Designing a minibinder against a CRM domain protein

A surface that mixes positive charge, exposed backbone and a small hydrophobic patch asks several things of a binder at once. Its lysines and arginine have charged tips on greasy stems, and any polar group that loses its water needs a new hydrogen-bond partner. Such is the site on this target, a CRM domain-containing protein from Actinomycetota. All structures and binding effects here are computed, not measured, and may be mistaken.

Target sequence: MALTKKQTKQLRALANSLKPLFYVGKNDLTEAAIKQADETIEKHELIKCAVQDGSGLTAKEAAEGLAEQLNAEVVQTIGNRFVIYRRSKRDDVEHIQLVRE

Starting binder, a helical design of 87 residues: MSRREIRRYLRELRRILAGILRLAEERGIEAKDLIEMLQFAIEVLEKGQRNKALNQLEQMEEYEDEYPDYEAYIEQVKALAEAIAAQ

At the start, the binder's second helix lies against target I78 and G79, while its third helix meets target Q76, T77 and G79 and the helix bearing target K9 and R12. Each mutant is made from the current lead, initially this starting design, and compared with it. Residues belong to the binder unless marked as the target's.

Problem: A mutant combines E to K at position 36 with Y to S at position 67. E36, in the second helix, forms a salt bridge with target R81, and the loop residue Y67 grazes target N16. What happens?

Solution: The pair is predicted to diminish binding and is dropped. K36 only brushes target N16 and I78, and S67 has no steady partner. Target Q76 gains a hydrogen bond from D33 but loses one from Y63. Losing the salt bridge may matter, though neither substitution is tested alone.

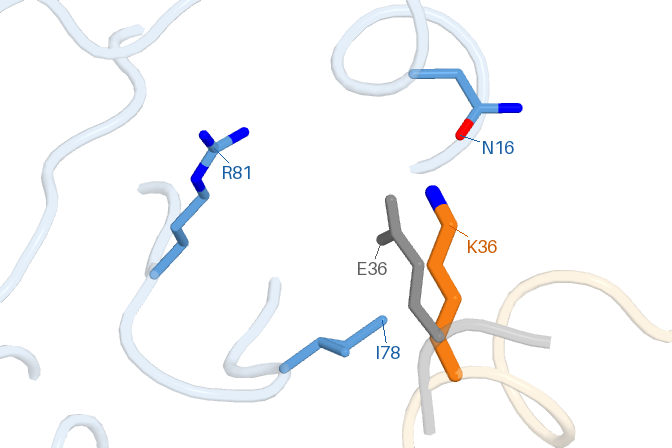
E to K at position 36 near target N16, I78 and R81, with the old side chain gray, the new one orange and target residues blue. Only one of the repeated predictions is pictured each time, with dashes for its possible hydrogen bonds; the text counts only contacts that most of the models share.

Problem: In the second helix, D33 rests against target I78 and F40 against target G79. What follows from D to S at position 33 together with F to H at position 40?

Solution: This mutant is predicted to diminish binding greatly, and the starting design stays. No reliable bound arrangement emerges. Both side chains shrink and may cover the site less well, but their effects cannot be separated.

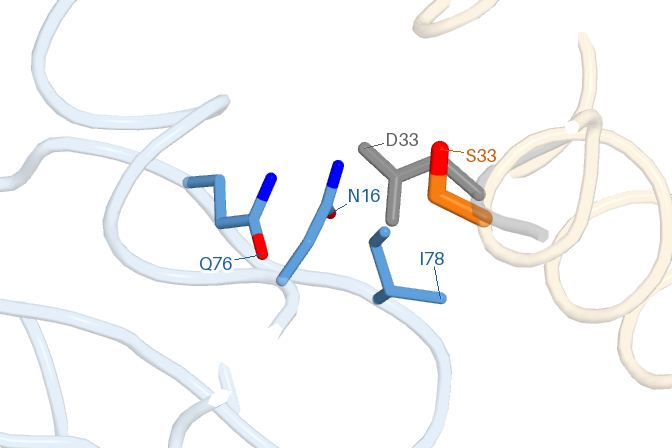
D to S at position 33, overlaid on the earlier design's pose, with target N16, Q76 and I78.

Problem: E62, in the third helix, makes a salt bridge with target R12. How does E to Y at position 62 fare?

Solution: Tyrosine is predicted to diminish binding, so glutamate stays. The ring hardly reaches target R12, apparently giving up a charge pair for little packing in return.

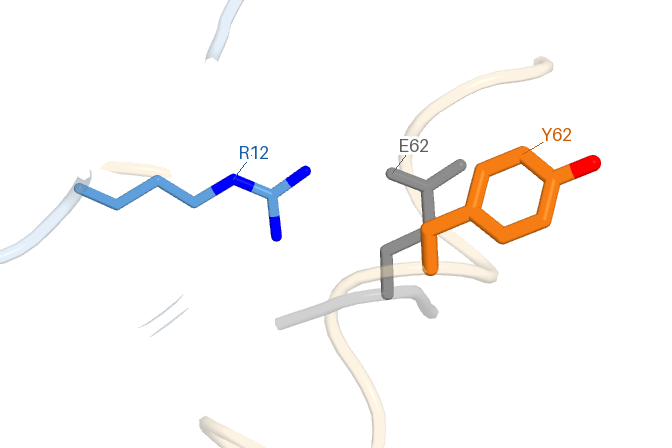
E to Y at position 62 beside target R12.

Problem: Q56, also in the third helix, hydrogen-bonds to the backbone of target G79. What does Q to R at position 56 do?

Solution: It is predicted to diminish binding sharply and is discarded. The mutant cannot be placed on the target with confidence. Arginine's extra length and charge probably suit this backbone contact poorly.

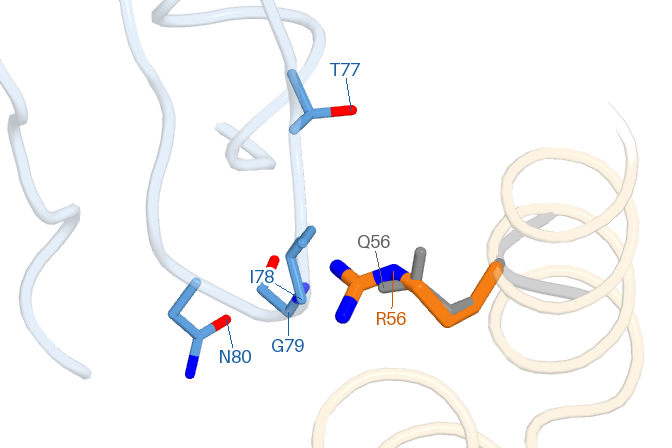
Q to R at position 56, overlaid on the earlier design's pose, with target T77, I78, G79 and N80.

Problem: Near the end of the third helix, D65 makes only glancing contact with target K9. What comes of D to Y at position 65?

Solution: The substitution is predicted to boost binding, and this mutant becomes the current lead. Y65 lies against target K5, K6 and K9. A broad ring can probably cover the hydrocarbon stems of these lysines in a way that the short aspartate cannot, despite its complementary charge.

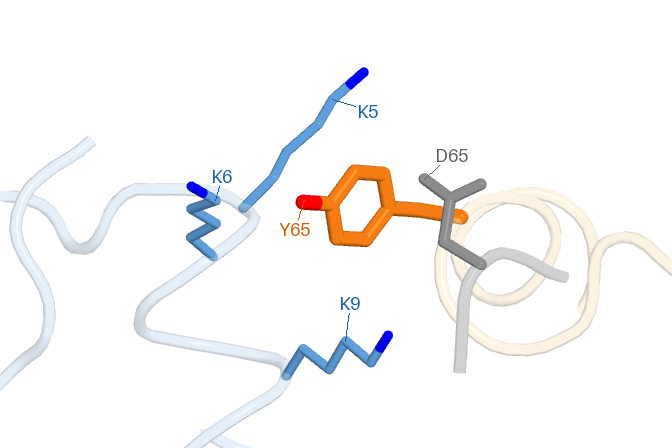
D to Y at position 65 with target K5, K6 and K9.

Problem: N55, in the third helix, sits against T58 in a target loop. What is the effect of N to E at position 55?

Solution: Predicted binding is essentially unchanged, and N55 is retained. E55 hydrogen-bonds to target T58 and nestles against target T58 and K60, but it also approaches target E61. Repulsion between the two acids may cancel the added contacts.

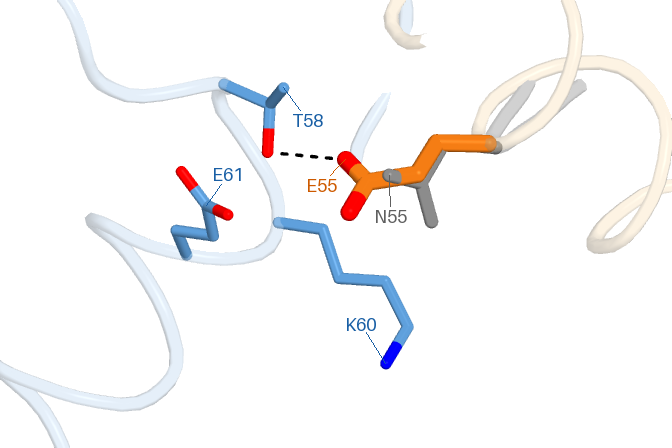
N to E at position 55 with target T58, K60 and E61.

Problem: In the model of the current lead, E36 just skims target I78. How does E to F at position 36 turn out?

Solution: Phenylalanine is predicted to diminish binding greatly and is not kept. It does pack against target I78, normally a good hydrophobic pairing, so the contacts do not explain the result.

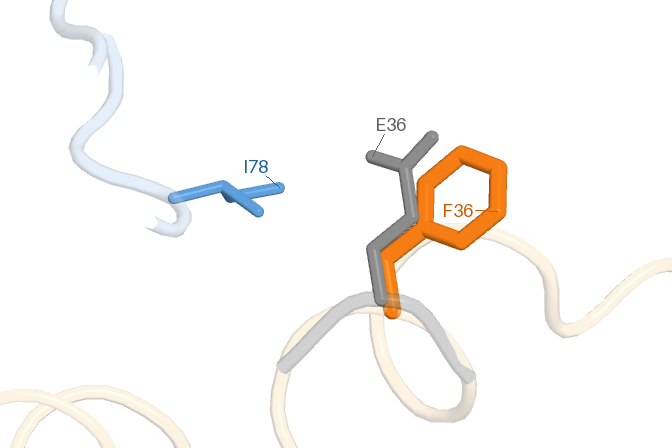
E to F at position 36 beside target I78.

Problem: Y65 lies across target K5, K6 and K9. What happens with Y to R at position 65?

Solution: Arginine is predicted to diminish binding, leaving Y65 in place. The packing disappears, and R65 sits close to the positive charge of target K5. Lost contact and repulsion probably both contribute.

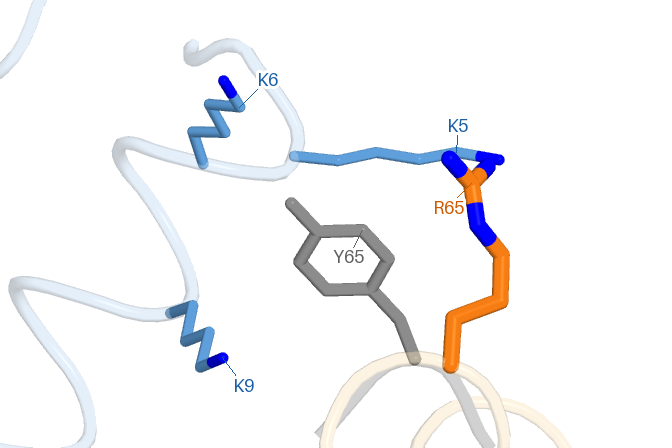
Y to R at position 65 with target K5, K6 and K9.

Problem: In the second helix, K32 lightly touches target N16 and D33 leans on target I78. What results from K to E at position 32 plus D to T at position 33?

Solution: Together they are predicted to diminish binding severely, and neither is kept. E32 has no lasting target contact, and T33 only brushes target Q76 and I78. This part of the helix seems to lose its hold, though either substitution could be responsible.

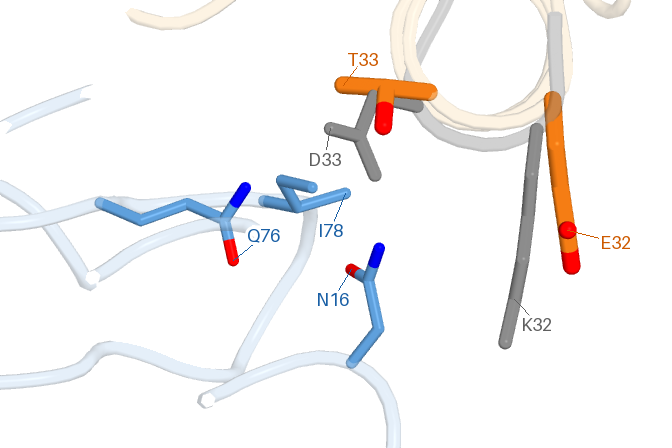
K to E at position 32 and D to T at position 33 with target N16, Q76 and I78.

Problem: In the current lead, Q56 hydrogen-bonds to the backbone of target T77 and G79 and rests on target I78. What about Q to L at position 56?

Solution: Leucine is predicted to diminish binding greatly, so Q56 stays. The model gives no trustworthy placement for this mutant. Leucine's side chain cannot make hydrogen bonds, and together with the arginine result this suggests a need for glutamine's particular reach and neutral amide.

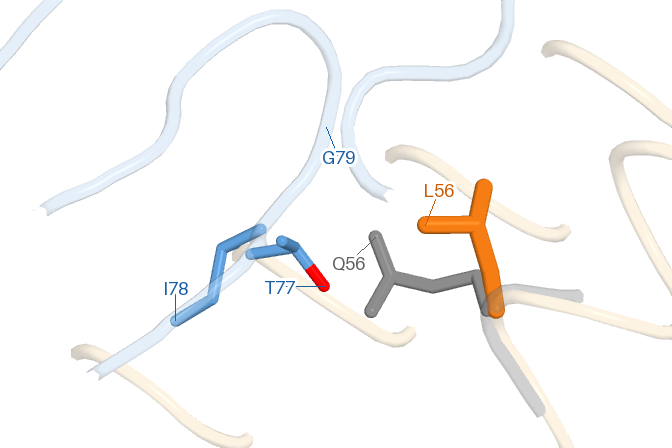
Q to L at position 56, overlaid on the earlier design's pose, with target T77, I78 and G79.

Problem: F40 covers target G79. What does F to V at position 40 bring?

Solution: The mutant is predicted to diminish binding steeply and is set aside. V40 still contacts target G79, E36 now packs against target I78, and Y63 gains a hydrogen bond to target R12, but Q59 loses its bond to target T77. Glycine has no side chain, so a large ring may be needed to fill the space above it without shifting the binder.

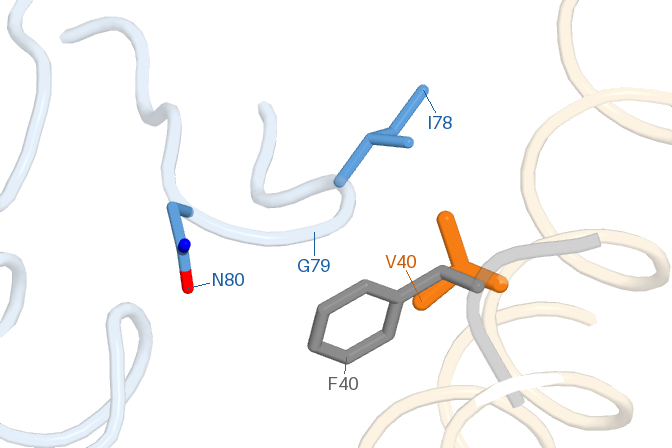
F to V at position 40 with target I78, G79 and N80.

Problem: E36 remains in faint contact with target I78. How does the smaller, branched side chain fare in E to V at position 36?

Solution: Valine is predicted to diminish binding greatly, and E36 stays. Like phenylalanine, it packs against target I78 to no benefit. Every mutant at this position removes the negative charge, so attraction to target R81, seen in the starting model, may count, although the current lead's contacts do not establish this.

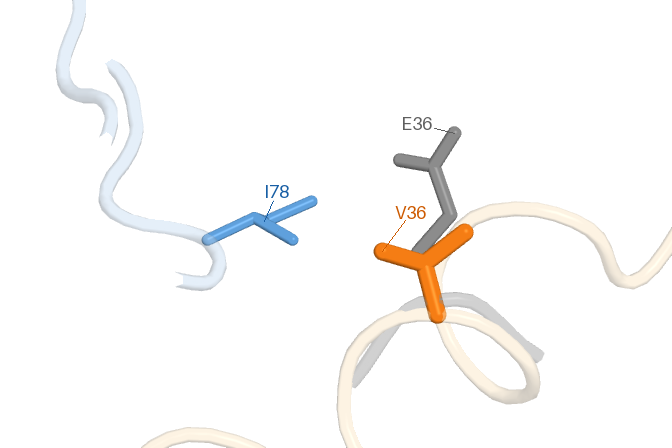
E to V at position 36 beside target I78.

Problem: Y63, in the third helix, lies against target R12. What follows from Y to H at position 63?

Solution: Histidine is predicted to diminish binding by a wide margin and is not adopted. H63 still meets target R12, and E66 adds packing there, so the contacts offer no clear explanation. The larger tyrosine ring may simply be a better surface for arginine.

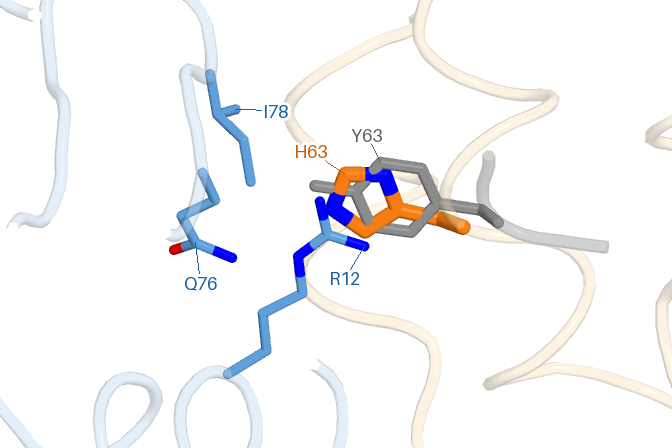
Y to H at position 63 with target R12, Q76 and I78.

Problem: D33 rests on target I78, while E66, in the third helix, touches target K9 and forms a salt bridge with target R12. What do D to Y at position 33 and E to D at position 66 do together?

Solution: They are predicted to boost binding, and both enter the current lead. Y33 hydrogen-bonds to the backbone of target R12 and packs against target R12, Q76 and I78, while K32 settles against target N16. D66 keeps the contacts of E66. Tyrosine's bridging of the target's helix and strand is a plausible cause, but this mutant alone cannot assign the credit.

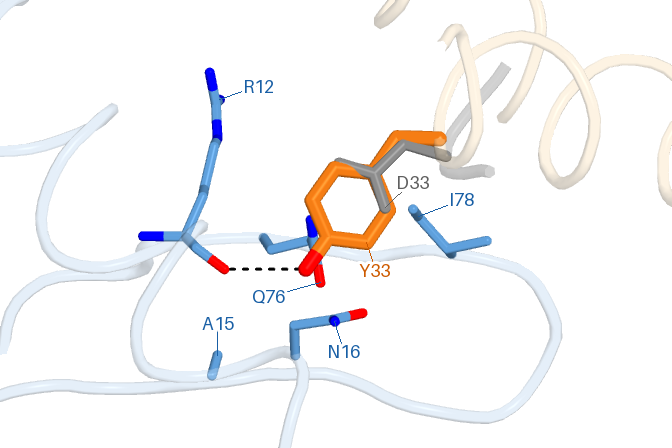
D to Y at position 33 with target R12, A15, N16, Q76 and I78.

Problem: In this current lead, N55 has no consistent target contact. What is the result of N to S at position 55?

Solution: Serine is predicted to boost binding, making this mutant the current lead. The binder's S55 fits against target T58, and K52 gains a hydrogen bond to the backbone of the target's own S55. A smaller side chain may let the third helix sit closer to this loop.

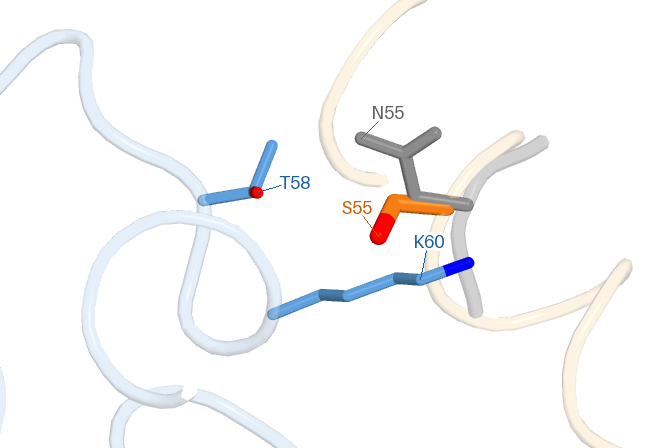
N to S at position 55 with target T58 and K60.

Problem: Y33 spans target R12, Q76 and I78 and bonds to the backbone of that arginine, while D66 touches target K9 and pairs with target R12. What happens with Y to I at position 33 and D to E at position 66?

Solution: The combination is predicted to diminish binding greatly, so the current lead stands. I33 reaches only target I78, whereas E66 preserves the contacts of D66. Hydrogen bonds from K32 to target N16 and from Y63 to target R12 also vanish. Isoleucine seems too short to bridge helix and strand, and it has no hydroxyl.

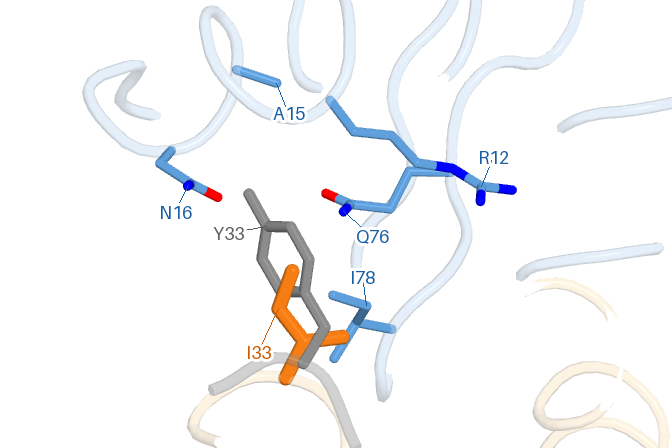
Y to I at position 33 with target R12, A15, N16, Q76 and I78.

Problem: D66 lies against target K9 and forms a salt bridge with target R12. What does D to E at position 66 do alone?

Solution: Predicted binding stays about level, and D66 is kept. E66 makes the same contacts. Y33 gains packing and a hydrogen bond with target N16, while K32, K52 and Y63 lose their bonds to target N16, S55 and R12, respectively. Since either acid serves, position 33 probably accounts for both the preceding loss and the earlier gain with tyrosine there.

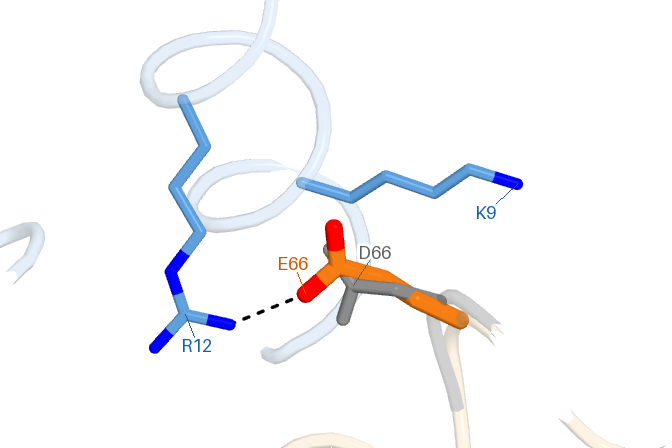
D to E at position 66 with target K9 and R12.

Problem: K32 rests against target N16 and hydrogen-bonds to it. How does K to Q at position 32 fare?

Solution: Glutamine is predicted to diminish binding sharply, and lysine stays. Q32 only grazes target N16. Although it can form hydrogen bonds, it probably lacks the reach or positive charge useful here, as would the glutamate tried earlier.

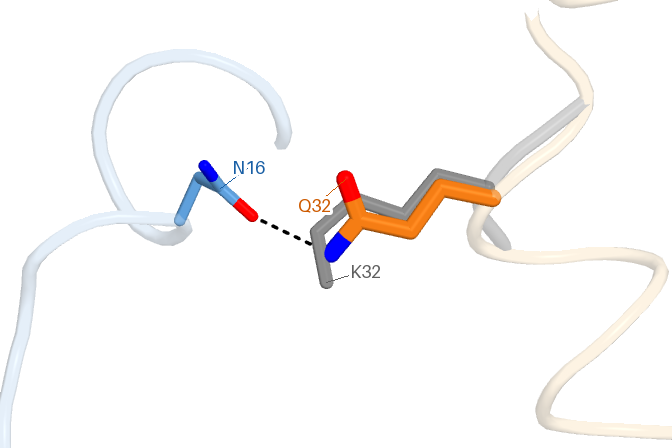
K to Q at position 32 beside target N16.

The best design overall carries D to Y at position 33, N to S at position 55, D to Y at position 65 and E to D at position 66. Together these are predicted to boost binding greatly over the start, and the interface is modelled with confidence.

Final sequence: MSRREIRRYLRELRRILAGILRLAEERGIEAKYLIEMLQFAIEVLEKGQRNKALSQLEQMEEYEYDYPDYEAYIEQVKALAEAIAAQ

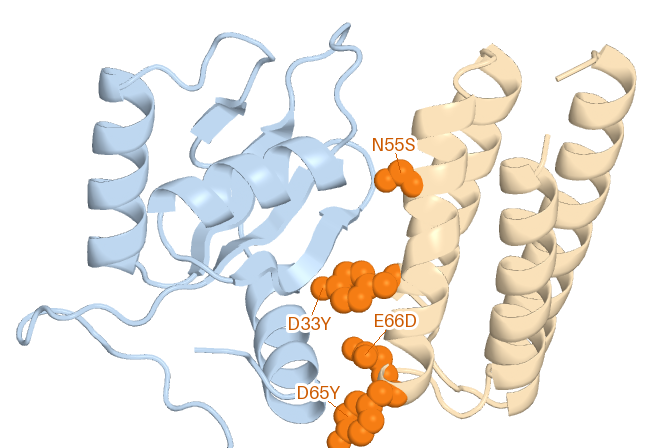
The whole final complex, with the target pale blue, the binder pale orange and side chains that differ from the start as orange spheres.

Against this target, the predictions favor large aromatic side chains at the main packing positions: Y33 between the target's helix and strand, F40 over target G79, Y63 against target R12, and Y65 along the target's lysines. They also favor acids facing target R12, with glutamate at position 62 and either acid at 66. Polar contacts appear to need a suitable length, with Q56 at the backbone of target T77 and G79, K32 at target N16, and a small serine at position 55 beside target T58. M37 on target I78 and the hydrogen bonds of K52 and Q59 complete the modelled interface, though no mutant tests them directly.

The predictions argue against shrinking the aromatic residues, replacing Q56 or K32, or putting positive charge beside the target's lysines. They also disfavor a hydrophobic residue in place of E36, even when it adds contact with the target.